Shaping a helical minibinder against an ester cyclase

The target is an ester cyclase from Acidimicrobiia, possibly one domain of a larger protein: MAMVRSARERPPILMSEPDLMSEPDNLVLARRVMDELFNTGNLSVADELFAADVVDHGAPPGLQSRGRDGVKESVANLHLAFPDIQYVIEDEWAIDDLVIHRTTGRGTMRGEYLGFAPTGRGAEWPGIHILRFADGRIVDHWGVGDRLSMMQQLGIVPVHEA

The starting design is a minibinder of 94 residues: MDIEKIAKKFFTKEEIEKLKKNFENKDDLFIPVEIKLNNYNREFNDKVGKILEKAFKSGKPEEKRKALEEILKETKELQKLKKNYIELLKEEKS

Modelled complex:
């Protein structure tokens, strides 16, 4: 009787030959988005990870949703608002050309964000990020954070009790 | 777009009229809409982990793909609602 339990444990990400399988490679690349781009603010990493024509479907209002420059603008604005920003990947899934992250973001608002003045308050917010890959690069990103909870914690939107 | 359009995603027409009657103007819908959006967002985040964990435990590609399509569809809808709400908040404060 074959033991299926070893398949339930987290096997090494690289389970297949590099030219036959992209799901483990996509997970590694997706982690770099959080670890090497969003958490560091090193904008040049966007040129390595994202397609030139990437679409960020979750771009904040007033920011560019198309192209690497839009990704760089979003990251730069996050770091200006939250110099201590940090995302943690809580869960990850890959199938076909998609990777999904469930994340926790945190930061202290020391700069302008979405047109709101800094409050000096901190926030911690959950998020879902979905990345579509083509030819080893990200071509689409859908991100949904708990932005209302974040803005309430930051003190720019009132907290109302039910 | 106005706040009432977003409110229709969470409230019936009758409920909207009752909420407006409890306040002096239609902009009073921001508070109840905000509460609903916050609850929806929290529920969505909790649901994603459960849906994907179940689909991935099945080991069946069709179940994984179905779960991903459902989550992506809801992600897109929630993104749109939250973007529109934040834009309306900025306009009201200007």
């Amino acid at each position: 009787m074959a033991m299926v339990r070893s398949a339930r444990e987290r096997p090494p990400i690289l389970m297949s030959e590099p030219d036959l399988m992209s799901e483990p490679d996509n997970l590694v690349l997706a982690r770099r988005v959080m670890d090497e781009l969003f958490n560091t603010g090193n904008l040049s990493v966007a040129d390595e990870l994202f397609a030139a024509d990437v679409v960020d479907h979750g771009a904040p209002p007033g920011l560019q949703s198309r192209g690497r420059d839009g990704v760089k603008e979003s990251v730069a604005n996050l770091h200006l608002a939250f110099p201590d920003i940090q995302y943690v990947i809580e869960d990850e899934w890959a199938i076909d050309d998609l990777v999904i992250h469930r994340t926790t973001g945190r930061g202290t608002m020391r700069g302008e964000y979405l047109g709101f003045a800094p409050t000096g308050r901190g926030a911690e917010w959950p998020g879902i990020h979905i990345l579509r890959f083509a030819d080893g690069r990200i071509v689409d990103h859908w991100g949904v954070g708990d932005r209302l909870s974040m803005m309430q914690q930051l003190g720019i939107v009132p907290v109302h009790e039910a | 777009m106005d706040i009432e359009k977003i409110a229709k995603k969470f409230f019936t027409k009758e409920e909207i009229e009752k909420l407006k009657k409890n306040f002096e103007n239609k902009d009073d819908l921001f508070i109840p809409v905000e509460i609903k959006l916050n609850n929806y967002n929290r529920e969505f985040n909790d649901k994603v982990g459960k849906i994907l964990e179940k689909a991935f435990k099945s080991g069946k590609p069709e179940e994984k793909r179905k779960a991903l399509e459902e989550i992506l569809k809801e992600t897109k809808e929630l993104q749109k609602l939250k973007k529109n709400y934040i834009e309306l908040l900025k306009e009201e404060k200007s």

The site is a largely hydrophobic face of the target's β-sheet, including W93, I95, L98, I100, I128, I130, W142 and V144, bordered by acidic D91, D96 and D146. The binder lays its third and fourth helices across it. All structures and outcomes here are computed, so experiments might show different effects on binding. Each candidate is compared with the parent, the best design so far.

The first candidate, N41→Y/Q79→K, underperforms the starting design in silico by a wide margin. In the parent, N41 of helix 3 rests against target D146, while Q79 of helix 4 lies on target W142 and V144 and hydrogen-bonds to the backbone of G143. The candidate has no reliably modelled binding position. Replacing a neutral amide with a charge beside hydrophobic residues could be costly, but this pair cannot separate the mutations.

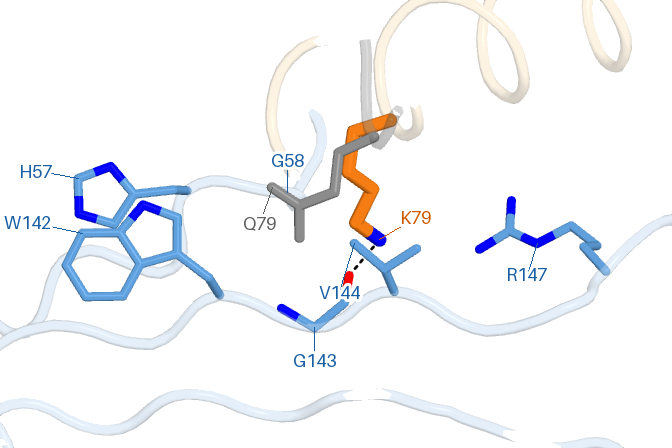
Q79→K near target W142, G143 and V144, with the old side chain gray, the new one orange and target residues blue. These views use one predicted model apiece and draw its polar contacts as dashes; the discussion ignores those that don't recur across predictions.

F56→K/Q79→K also underperforms heavily in silico. Binder F56, in helix 3, normally covers target W93, A94 and I95, so lysine now replaces two residues that lie on hydrophobic surface. Again the model cannot place the binder with confidence. Suspicion falls on the shared Q79→K, although losing the aromatic ring may contribute.

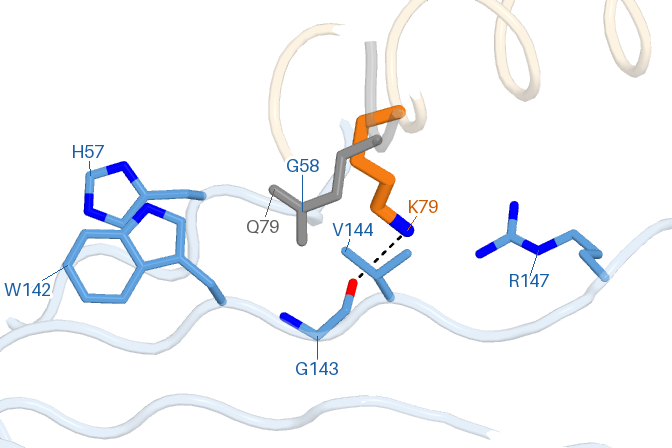
Q79→K among target H57, G58, W142, G143, V144 and R147.

With L72→I, the candidate underperforms in silico. Leucine at this helix 4 position reaches both I130 and W142 of the target, whereas isoleucine keeps only I130. The isomers are equally large but branch at different carbons, which suggests that shape matters here as well as hydrophobicity.

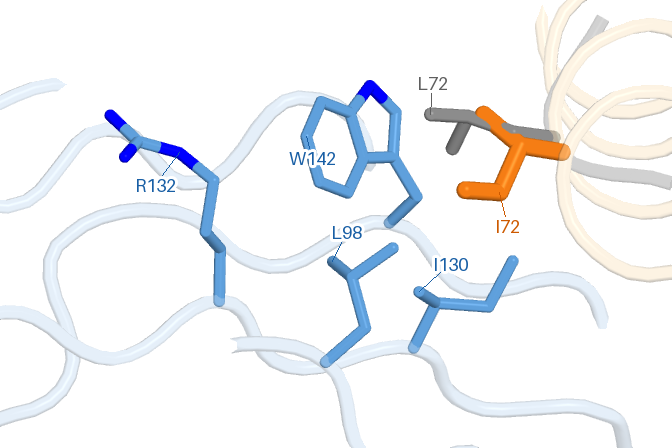
L72→I beside target L98, I130, R132 and W142.

N38→I/N41→H performs on a par with the parent in silico. In helix 3, N38 only grazes target D146, L148, S149 and Q152, and isoleucine settles against L148. Histidine extends the contact of position 41 from target D146 to V144 and G145. The added packing brings no net gain, and neither mutation is kept.

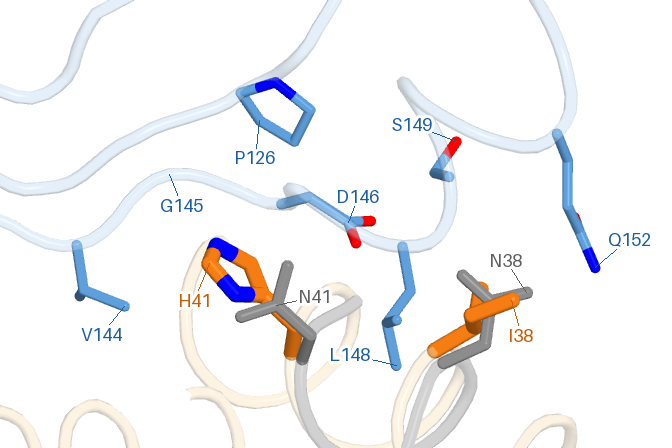
N38→I and N41→H near target V144, G145, D146, L148 and Q152.

The pair F56→L/Y85→L greatly underperforms in silico. Binder Y85, in helix 4, has no consistent contact in the parent, whereas F56 sits on the target's W93 patch. No dependable complex emerges for the candidate. A leucine too small to replace the ring at 56 is a plausible cause, though the two changes are confounded.

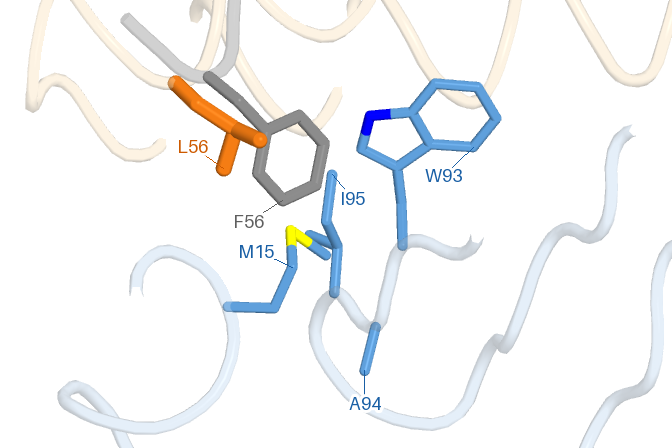
F56→L beside target M15, W93, A94 and I95.

N45→Q/G49→K outperforms the parent in silico. Both positions are in helix 3. The longer glutamine retains target P126 and reaches I128 as well. Where glycine merely brushed target W93, lysine forms a salt bridge with D91 and lies against R102, despite their like charges. Replacing glycine may also steady the helix. Neither mutation can be credited alone, and both pass into the new parent.

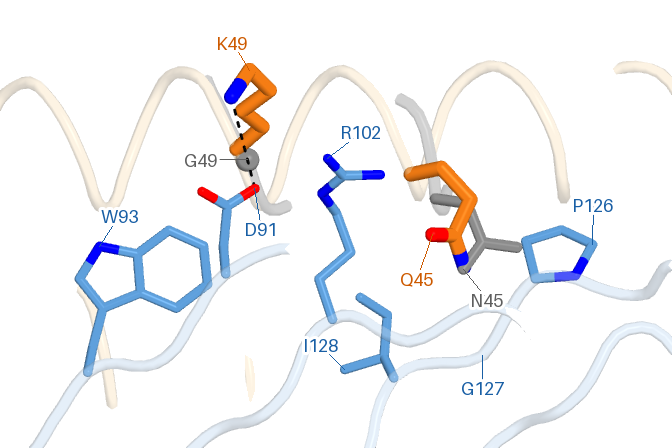
N45→Q and G49→K with target D91, W93, R102, P126, G127 and I128.

K49→R makes no appreciable difference in silico. Arginine still lies against target R102 but loses the salt bridge to D91, while binder Q45 picks up target G127. That bridge therefore seems dispensable. Lysine stays.

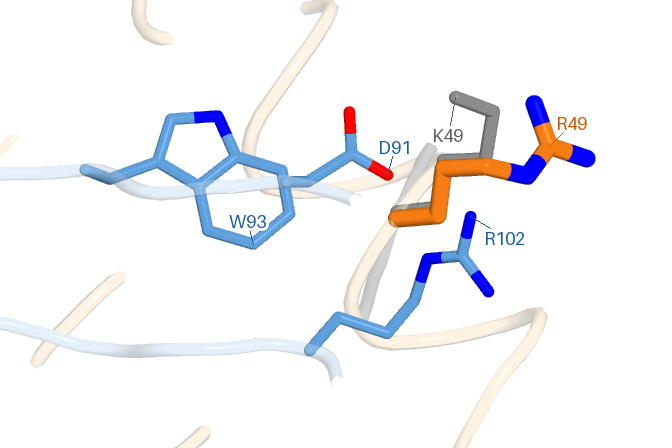
K49→R near target D91, W93 and R102.

The candidate L89→F matches the parent in silico. Toward the end of helix 4, leucine touches target V157, and phenylalanine adds P158. Extra coverage of this peripheral loop apparently offers little, and leucine is retained.

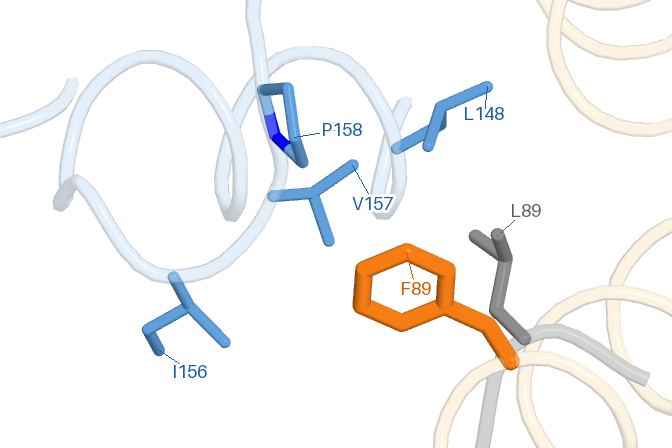
L89→F near target I156, V157 and P158.

For E53→R/K76→Q, performance in silico is essentially unchanged. In helix 3, E53 sits near the like-charged target D91. Arginine turns this into a salt bridge, but it approaches target R102, and binder K49 loses its own bridge to D91. These effects may cancel. In helix 4, glutamine at 76 rests on target W142 as lysine did. The parent stands.

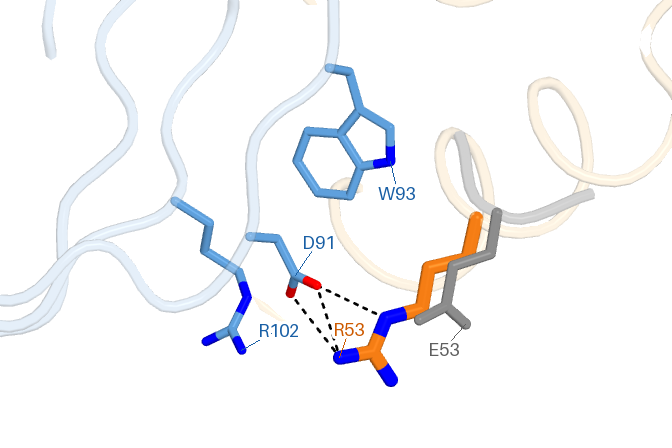
E53→R near target D91, W93 and R102.

F56→K/K76→I underperforms in silico. Isoleucine at 76 maintains the contact with target W142. Lysine at 56 gives up the ring's packing on target W93 and A94 and pairs with D91, which K49 again loses. Trading hydrophobic packing for a charge pair probably explains the decline, although K76→I is not tested separately.

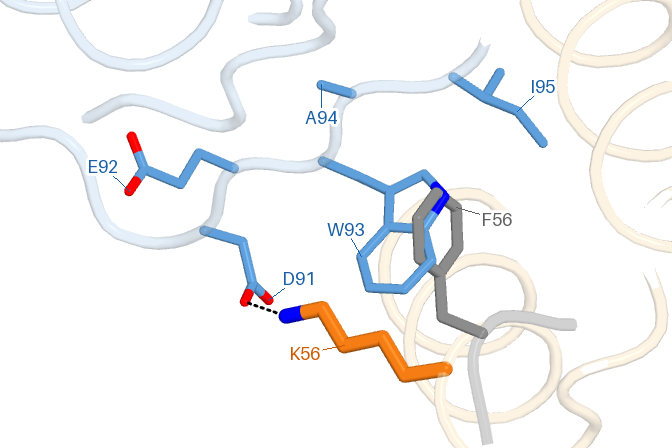
F56→K beside target D91, E92, W93, A94 and I95.

On its own, Y85→L performs about as well as the parent in silico. Tyrosine leans on target L148 in this parent, and leucine scarcely reaches it. The mutation is not kept, but its tolerance points to F56→L as the likelier cause of the earlier paired loss, allowing for the different parent.

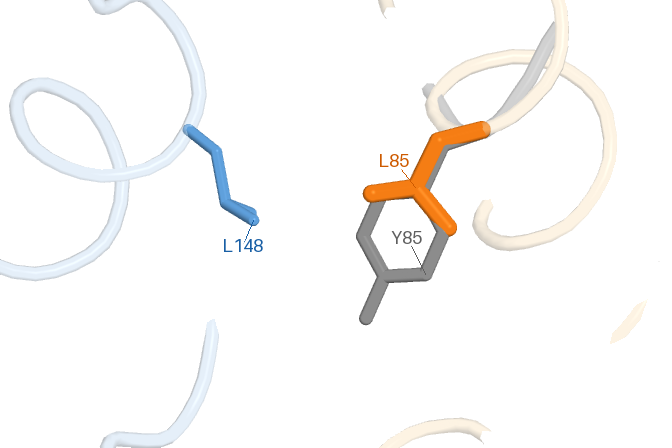
Y85→L beside target L148.

N41→Y alone leaves the candidate level with the parent in silico. Tyrosine stays against target D146 without the hydrogen bond that asparagine makes here, and binder K82 loses its bond to the target G145 backbone. The parent is unchanged. This tolerance strengthens the case against Q79→K in the first candidate.

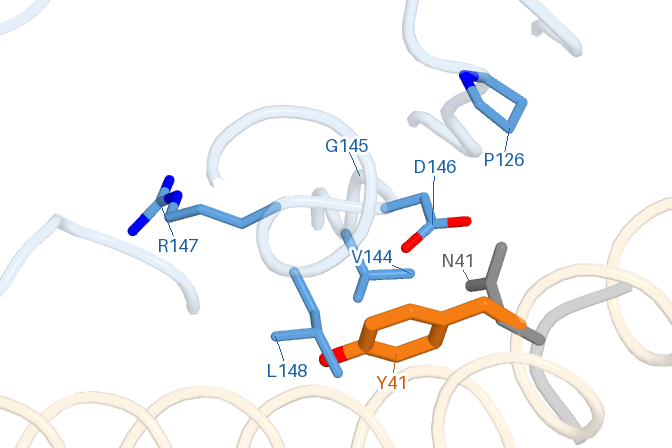
N41→Y near target P126, V144, G145 and D146.

K64→Y sharply underperforms in silico. Lysine, early in helix 4, lies against target I95, and with tyrosine the model finds no convincing placement of the binder. A rigid ring may fit poorly where a flexible chain can adapt, but the contacts do not establish the cause.

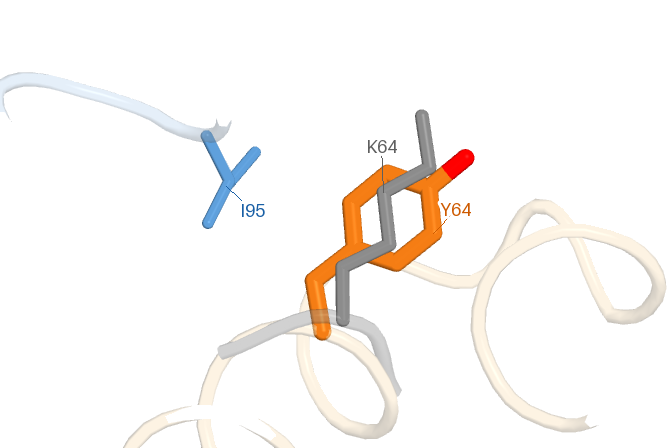
K64→Y beside target I95, with the variant laid onto the parent's pose.

I71→L neither outperforms nor underperforms in silico. This helix 4 isoleucine only skims target I130, and leucine makes no lasting contact. Some packing elsewhere lapses, including binder L68 on target I95, without evident cost. Isoleucine remains.

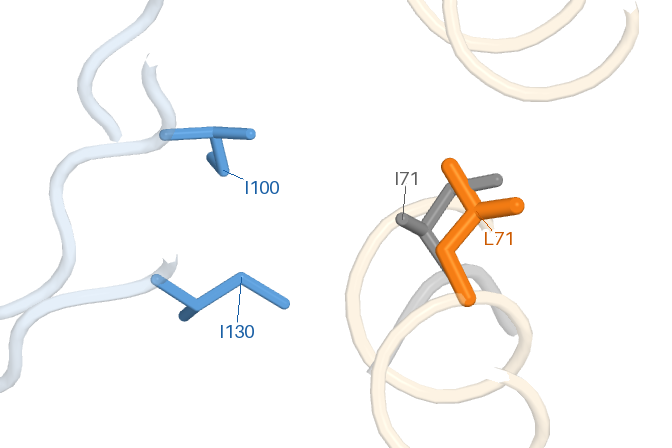
I71→L near target I100 and I130.

The candidate K82→Q outperforms the parent in silico by a large margin. Lysine, in helix 4, touches target V144, hydrogen-bonds to the G145 backbone and forms a salt bridge with D146. Glutamine gives up the packing and the bridge but bonds to the backbones of both G145 and R147. An amide can donate and accept hydrogen bonds, whereas lysine's ammonium only donates, which probably makes glutamine the better match for this stretch of main chain. Nearby, binder E34 gains target L148 and loses its bond to Q152. This candidate becomes the parent.

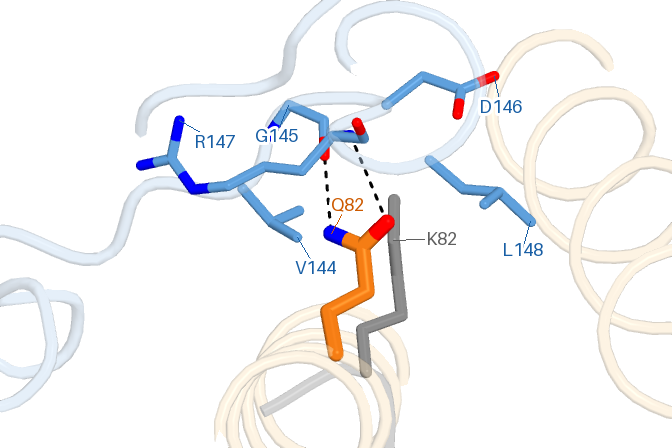
K82→Q with target V144, G145, D146, R147 and L148.

N41→Q/K64→Y underperforms markedly in silico. Glutamine still touches target D146 and tyrosine still touches I95, but binder E34 and I35 lose packing on target H160, and N38 loses L148. The local contacts do not explain so large a drop. K64→Y is the likelier cause, given its result alone, and the parent is retained.

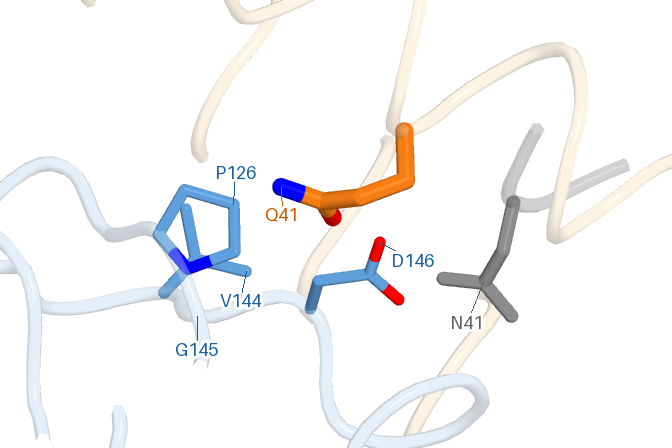
N41→Q near target P126, V144, G145 and D146.

The best design carries N45→Q/G49→K/K82→Q and far outperforms the start in silico, with a confidently predicted interface. Its sequence is: MDIEKIAKKFFTKEEIEKLKKNFENKDDLFIPVEIKLNNYNREFQDKVKKILEKAFKSGKPEEKRKALEEILKETKELQKLQKNYIELLKEEKS

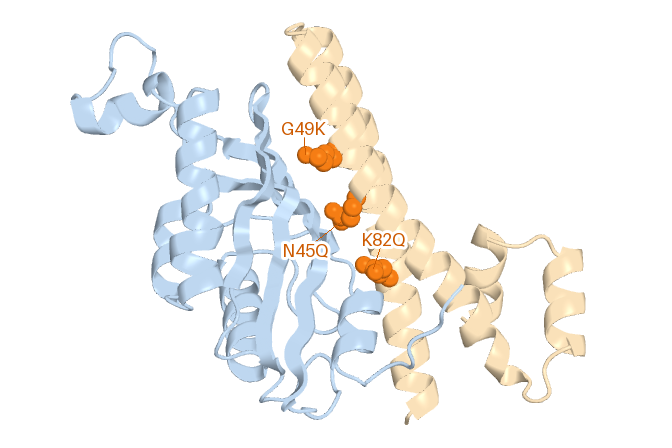
The final complex, with the target pale blue, the binder pale orange and side chains that differ from the start as orange spheres.

The predictions favor a binder that covers the target's sheet with well-fitted hydrophobic side chains. Aromatic F56 lies on target W93, A94 and I95, and L72 spans target I130 and W142. Binder V48, L52, L68, T75 and L78 complete this surface, though they were never varied. Along target G143 to R147, the predictions favor neutral amides that bond to backbone, with Q82 giving the clearest single gain and Q79 worth preserving. Q45 and K49 are favored as a pair, reaching target I128 and the charged D91/R102 edge, and K64 is best left against target I95.

The changes to avoid are isoleucine at 72, tyrosine at 64 and, on the evidence of paired mutations, lysine at 79 and leucine or lysine at 56. Binder positions 38, 41, 53, 71, 85 and 89 tolerate some substitution, but extra packing or a rearranged salt bridge at those positions brings no predicted gain in binding.